# An antibody Fv against an S1 motif domain, step by step

The target, an S1 motif domain-containing protein from Actinomycetes: MSEQTLAAGDVITATVTKAVPFGVLVECAGVPGLVRGMAADPGVELRVRVVEYDAAQQRFSATRE

The starting antibody Fv: VH: QVQLQESGPGLVEPSGTLSLTCAVSGGSVSGWYFLTWVRQTPGTGLEWIGEIIVDIGANYNPSLKSRVTISVDKSKNQFSLKLSSVIAADTAAYYCARALSIHAYFAYWGQGTLVTVSS VL: DIQMTQSPSSLSASVGDRVSITCRASQNIKKQLNWYQQKPGKAPKLLINAASKLQSGVPSRVSGSGSGTDFTLTISSLQSEDFATYYCQQDFGILITFGQGTKVEIK

Folding the sequences together gives this model.
Amino acid sequence: MSEQTLAAGDVITATVTKAVPFGVLVECAGVPGLVRGMAADPGVELRVRVVEYDAAQQRFSATRE
Amino acid sequence: QVQLQESGPGLVEPSGTLSLTCAVSGGSVSGWYFLTWVRQTPGTGLEWIGEIIVDIGANYNPSLKSRVTISVDKSKNQFSLKLSSVIAADTAAYYCARALSIHAYFAYWGQGTLVTVSS
Amino acid sequence: DIQMTQSPSSLSASVGDRVSITCRASQNIKKQLNWYQQKPGKAPKLLINAASKLQSGVPSRVSGSGSGTDFTLTISSLQSEDFATYYCQQDFGILITFGQGTKVEIK
Repeated sequence: MSEQTLAAGDVITATVTKAVPFGVLVECAGVPGLVRGMAADPGVELRVRVVEYDAAQQRFSATRE
Repeated sequence: QVQLQESGPGLVEPSGTLSLTCAVSGGSVSGWYFLTWVRQTPGTGLEWIGEIIVDIGANYNPSLKSRVTISVDKSKNQFSLKLSSVIAADTAAYYCARALSIHAYFAYWGQGTLVTVSS
Repeated sequence: DIQMTQSPSSLSASVGDRVSITCRASQNIKKQLNWYQQKPGKAPKLLINAASKLQSGVPSRVSGSGSGTDFTLTISSLQSEDFATYYCQQDFGILITFGQGTKVEIK
């Protein structure tokens, strides 16, 4: 995915891939993310605000918008 | 291509600790992959033991939770299983597995290793 | 826990037969259902994810269907390499569970 870089503060739509004990794993355009402290079923689309993008690991953390 | 290989002792004394290592090549343990252990006992099907996701945490089958630990060694690109206080019913083929991505369906499996619990 | 119940536990069939294996979840798991094939002495092989998505290299005679609680794996014209044990597995819940398996044997 060239030139679609996520940055802190971005508001994006992410799809839940898996529930875990401490939140949900999501993806946006192939980039994996974690939204802590919530539950949602796989397949649900969430509006989230990026808290941090880790460019070295190519993954983000976010909170529900 | 991602390849997984289990290693460890094939024979464990009752009350001892079963200890296995899964070496990963052609891919990494460090992504948000479900690094998973599954066993298959004689006369039963596949039983999920648990998983670990680096920098997120571990999650275990409740029936084994008090006796199981899964851990990652990022420097060796390996993850491991320890099952304490083993009994005869823990005799099984043990598989390590990894998902393609942050989904929990497993495209990569080791060849499996038989562990026997005997006196 | 989400319990997965497969049926039948075994079946006998001939080459060319159409076979179907069912998997029933104890609660609605949407399409979060995967199928594996396992031959004796080998690790499971992923065939299908998300109820119906065929993995690369899996022949088109293999298909999956269903959603919610009831799922089916179908082999439209059984071949000699299809004699194996088949497992369903759900990834909807936090805890992963497998079905008990269905052994497909040569008649």

Antibody residues are marked HC (heavy chain) or LC (light chain), and unmarked residues belong to the target. Numbering is sequential along each chain.

The site is mostly strand surface. HC Phe34 rests against Lys18, Val20 and Leu25, while HC Trp32 covers Pro32, Gly33, Leu34 and Arg59. HC Ile56 meets Phe22 and Leu34, and CDR-H3 lies along Thr17. The light chain follows Lys18 through Pro21 and reaches the loop at Asp41 and Pro42.

Every structure and binding outcome here is a prediction, with no experimental measurement behind it. Each step makes replacements in the parent, the best design so far, and they carry forward only if the variant comes out ahead.

## The contacts around Val20 and Phe22

Q: What does HC F34Y + HC G57N do?

A: The variant is predicted to bind far worse, and it cannot be placed reliably on the target. Tyrosine adds a hydroxyl where HC Phe34 meets the nonpolar Val20 and Leu25, and asparagine adds a side chain where HC Gly57 grazes Phe22. Burying the hydroxyl or crowding the loop could be costly.

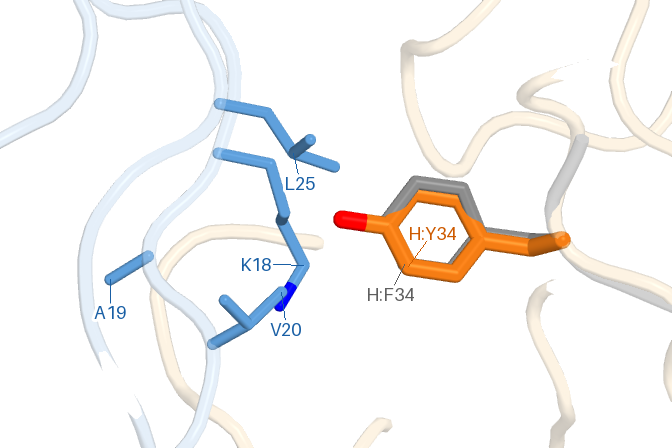
HC F34Y is overlaid on the parent's pose near Lys18, Val20 and Leu25, with the old side chain gray, the new one orange and target residues blue. Throughout, dashed lines are the polar contacts of just the one model drawn; a bond that most other predictions lack is treated as absent in the text.

Q: How does HC F34Y + HC I56Y fare?

A: Predicted affinity decreases sharply, again without a dependable structure. HC Ile56 fits against Phe22 and Leu34, where a ring may be too large. Because HC F34Y appears in both steps, it is a suspect, but it is never tested alone.

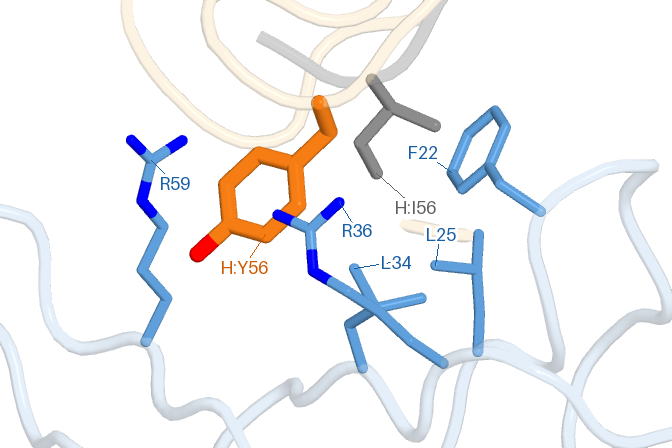
HC I56Y is shown with Phe22, Leu34, Arg36 and Arg59.

Q: What about HC I53V + LC F92L?

A: This pair is much less likely to bind, by the model. HC Ile53 only brushes Val20 and Leu25, while LC Phe92 lies against Asp41 and Pro42. Smaller side chains might loosen either spot, though the variant's placement is too uncertain to tell.

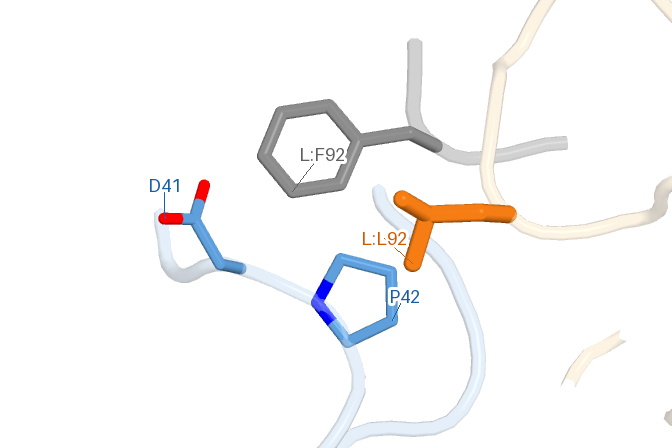
LC F92L appears beside Asp41 and Pro42.

## The surface at Thr17, Leu25 and Pro32

Q: What follows from HC W32L + HC I102V?

A: The pair comes out ahead in the prediction and becomes the parent. HC Leu32 keeps tryptophan's contacts with Pro32, Gly33 and Arg59 but releases Leu34. HC Val102 retains the backbone hydrogen bond to Thr17 and the contact with Leu25, trading Pro32 for Glu27.

Elsewhere, HC Ile53 settles against Leu25 and HC Asp55 loses its salt bridge to Arg59. The smaller nonpolar side chains may let the loops seat more comfortably, but neither earns the credit alone.

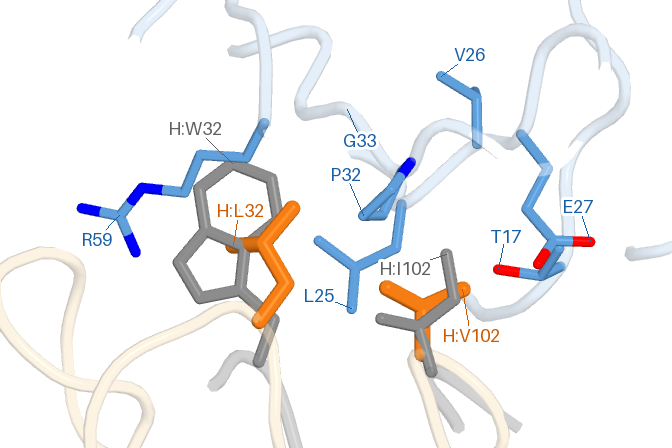
HC W32L and HC I102V are drawn with Thr17, Leu25, Glu27, Pro32 and Arg59.

## CDR-H2 and CDR-L3 along Lys18 to Phe22

Q: Does HC V54I + LC I94E change the prediction?

A: Yes, it is predicted to bind worse. HC Val54 has a backbone hydrogen bond to Arg59, whereas isoleucine makes no lasting contact. LC Glu94 preserves the backbone bond to Lys18 and the contact with Ala19 but loses Val20 and Pro21, a nonpolar patch that probably suits isoleucine better than a carboxylate.

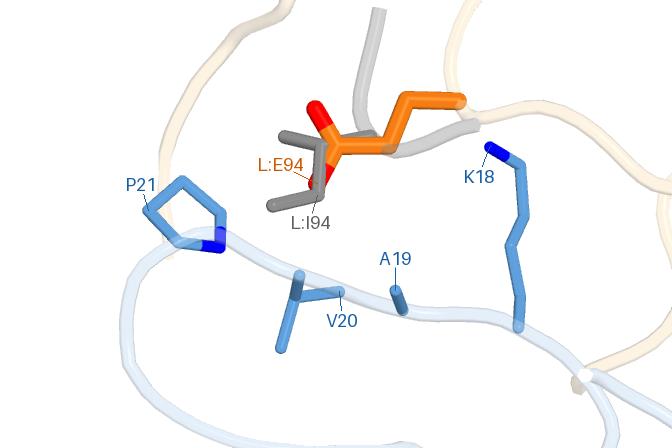
LC I94E is shown along Lys18, Ala19, Val20 and Pro21.

Q: Where does HC I56V + HC G57R land?

A: It comes out far behind in the prediction, with no trustworthy bound arrangement. Valine offers Phe22 and Leu34 less surface than isoleucine does. Arginine puts bulk and charge where glycine skims Phe22, possibly disturbing the loop.

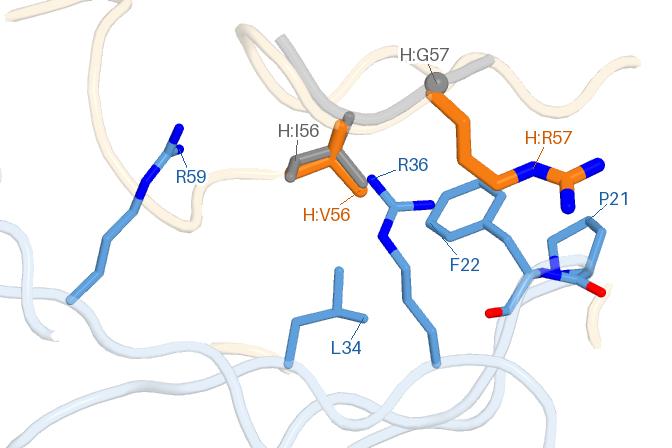
HC I56V and HC G57R are overlaid on the parent's pose near Pro21, Phe22 and Leu34.

Q: And HC G57I + LC D91W?

A: These replacements are predicted to be very harmful, and the new contacts are uncertain. LC Asp91 sits against Lys18, so tryptophan removes a complementary charge while adding bulk. Asparagine, arginine and isoleucine in place of HC Gly57 have all accompanied large losses, suggesting that glycine's size or flexibility matters.

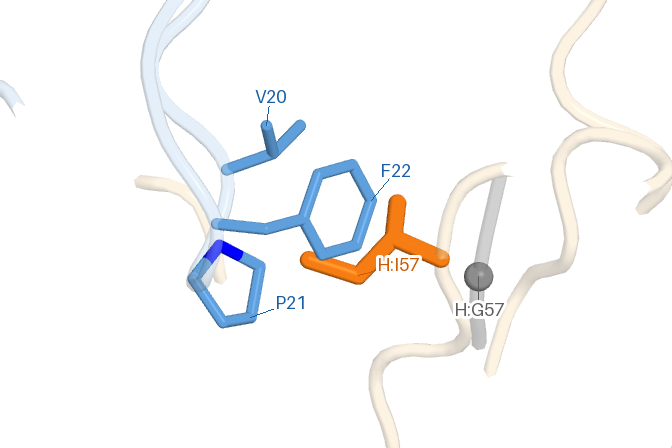
HC G57I is overlaid on the parent's pose beside Val20, Pro21 and Phe22.

Q: What happens with LC F92G + LC G93N?

A: The model finds binding much less likely and settles on no clear complex. The ring that covers Asp41 and Pro42 disappears. Meanwhile, asparagine may constrain the backbone through which LC Gly93 hydrogen-bonds to Lys18.

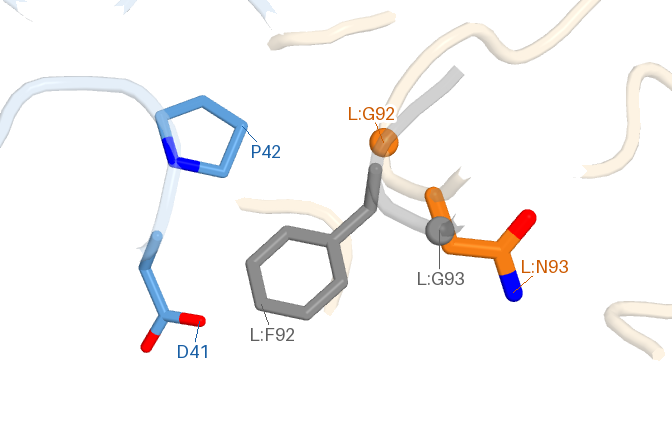
LC F92G and LC G93N appear with Asp41 and Pro42.

Q: How does HC H103N + LC G93L compare?

A: Predicted affinity decreases steeply, leaving no reliable structure to inspect. In the parent, HC His103 leans on Thr17 and LC Gly93 bonds to Lys18. This glycine, too, may have little room for a side chain, although losing the histidine ring could contribute.

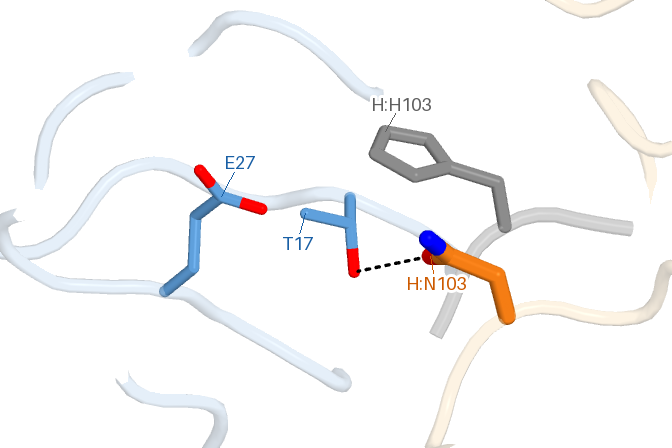
HC H103N is drawn near Thr17 and Glu27.

## The target's arginines and the Pro42 loop

Q: What does HC G31S + HC I56E bring?

A: Predicted affinity increases, and both replacements carry forward. HC Glu56 still touches Phe22 and Leu34, and adds a backbone hydrogen bond and a salt bridge to Arg36. Its methylenes plausibly stand in for isoleucine while its charged tip reaches the arginine. HC Ser31 makes no persistent contact, where glycine lightly touched Gln57 and Arg59.

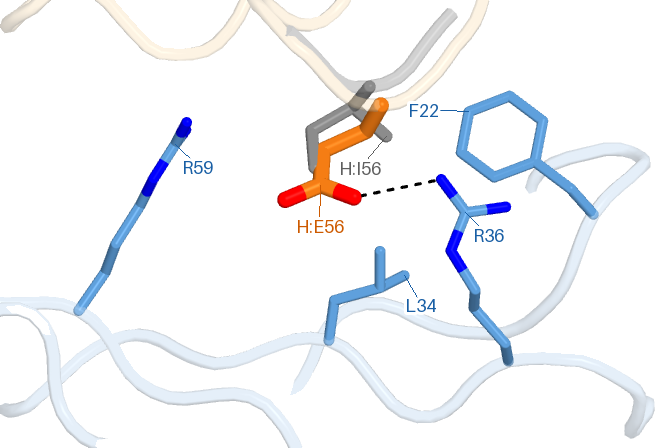
HC I56E is shown among Phe22, Leu34, Arg36 and Arg59.

Q: What is the effect of HC A58W + LC F92R?

A: The variant comes out behind in the prediction. HC Trp58, like alanine, only grazes Pro21 and Phe22. LC Arg92 stays against Pro42 and hydrogen-bonds to its backbone, but gives up Asp41, and LC Lys30 loses its own bond to Pro42. The new hydrogen bond thus looks like an exchange with no net gain.

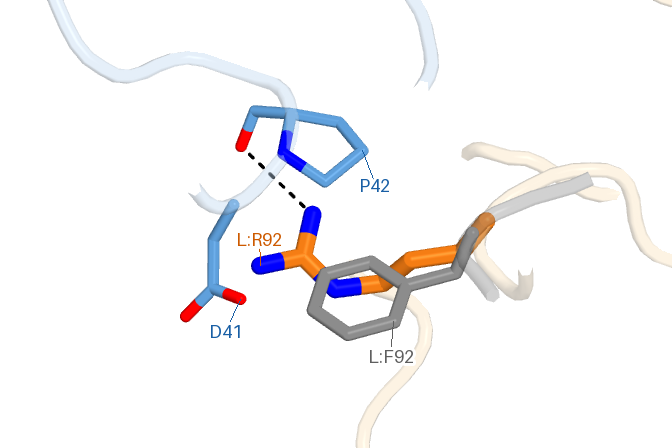
LC F92R is drawn beside Asp41 and Pro42.

Q: How about HC S31G + LC Q32L?

A: This design is predicted to bind better and takes over as the parent. The restored HC Gly31 forms a backbone hydrogen bond to Gln57, and HC Leu32 now reaches Leu34. LC Leu32 contacts Pro42 as glutamine did, perhaps matching the nonpolar ring better. Either replacement could drive the gain.

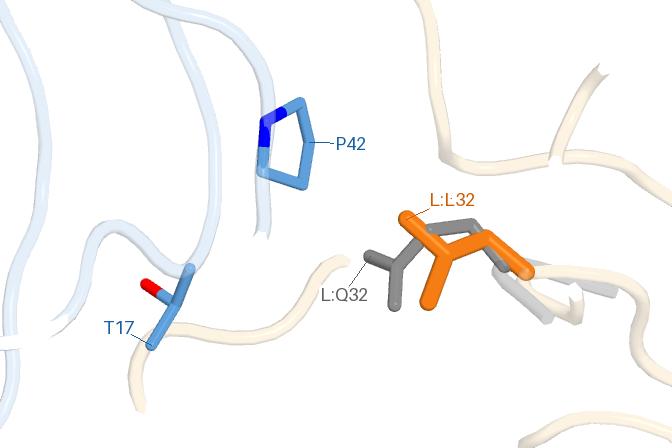
LC Q32L appears with Thr17 and Pro42.

Q: What comes of HC L32D + HC E56Q?

A: It is predicted to bind far worse. HC Asp32 keeps Pro32 and Arg59 but loses Leu25, Gly33 and Leu34. HC Gln56 retains Phe22 and Leu34 and has a backbone bond to Arg36, yet lacks the parent's salt bridges to Arg36 and Arg59.

Although HC Val54 gains a backbone bond to Arg59, HC Gly31 lets go of Gln57, HC Phe34 of Val20 and HC Ile53 of Phe22. The net charge is unchanged, so where the charge sits appears to matter.

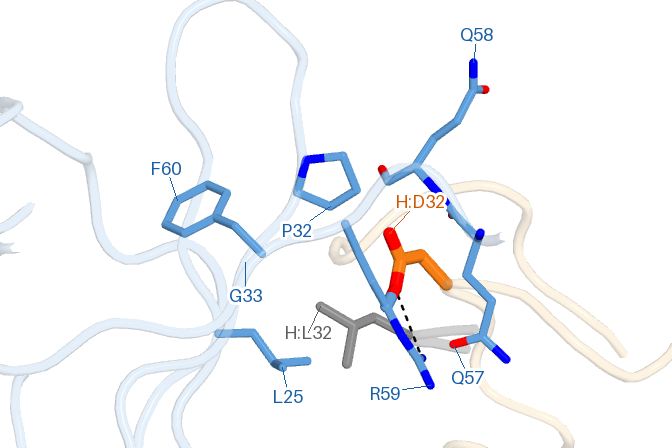
HC L32D is shown with Leu25, Pro32, Gly33 and Arg59.

Q: How does HC E51A + LC F92H turn out?

A: The combination is predicted to be strongly harmful. Alanine loses the faint contact that HC Glu51 has with Lys18 and Val20, and LC His92 keeps Pro42 but not Asp41. Lys18 also loses its backbone bond with LC Ile94 and its contact with LC Ile96, suggesting a wider loosening around that lysine.

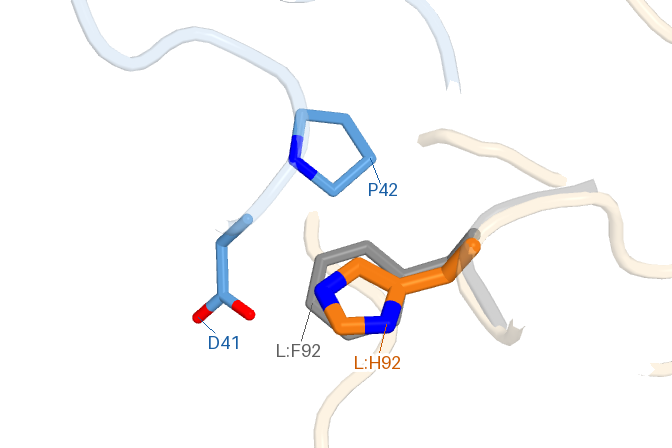
LC F92H is pictured next to Asp41 and Pro42.

Q: What does HC L32Y + HC V102T do?

A: Predicted affinity decreases, so the parent stays. HC Tyr32 keeps leucine's contacts and adds a hydrogen bond to the Phe60 backbone. HC Thr102 holds Thr17, Glu27 and Pro32 but loses Leu25, which HC Ser101 picks up.

Further off, HC Ile53 leaves Phe22, HC His103 leaves Thr17 and LC Ile96 leaves Lys18. These scattered losses may outweigh the added bond.

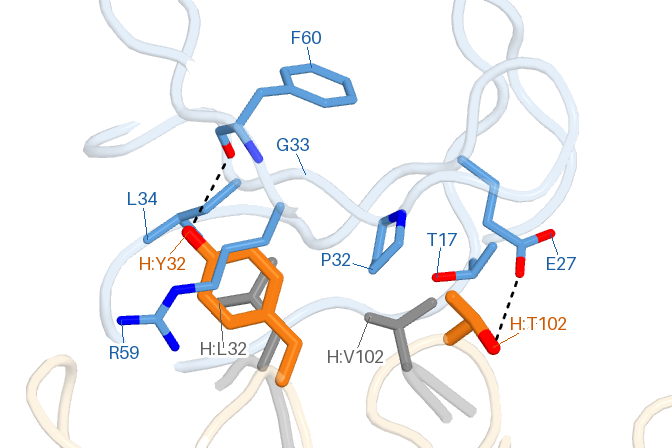
HC L32Y and HC V102T are drawn with Thr17, Glu27, Pro32, Leu34, Arg59 and Phe60.

## The whole interface

The best design overall carries HC W32L + HC I56E + HC I102V + LC Q32L. It is predicted to bind far better than the start, and its interface is modelled with confidence.

Its sequence: VH: QVQLQESGPGLVEPSGTLSLTCAVSGGSVSGLYFLTWVRQTPGTGLEWIGEIIVDEGANYNPSLKSRVTISVDKSKNQFSLKLSSVIAADTAAYYCARALSVHAYFAYWGQGTLVTVSS VL: DIQMTQSPSSLSASVGDRVSITCRASQNIKKLLNWYQQKPGKAPKLLINAASKLQSGVPSRVSGSGSGTDFTLTISSLQSEDFATYYCQQDFGILITFGQGTKVEIK

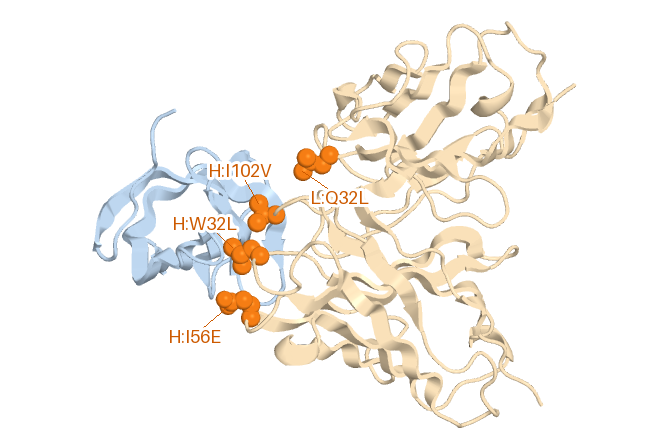
The final complex shows the target in pale blue and the antibody in pale orange, with side chains that differ from the start as orange spheres.

Because the replacements come in pairs, preferences at single positions remain inferences. The predictions favor moderately sized nonpolar side chains over the target's strands: leucine at HC 32 across Leu25, Pro32 and Leu34, valine at HC 102 beside Thr17, and phenylalanine at HC 34 against Val20. They favor glutamate at HC 56, where it can touch Phe22 and Leu34 while pairing with Arg36 and Arg59.

On the light chain, they favor LC Leu32 and LC Phe92 against Pro42, and LC Ile94 along Ala19 to Pro21. The backbone bonds from LC Gly93 and LC Ile94 to Lys18 look worth preserving.

The predictions argue against replacing HC Gly57 or LC Gly93, putting an acid at HC 32 or LC 94, and buying a hydrogen bond at the cost of the surrounding packing.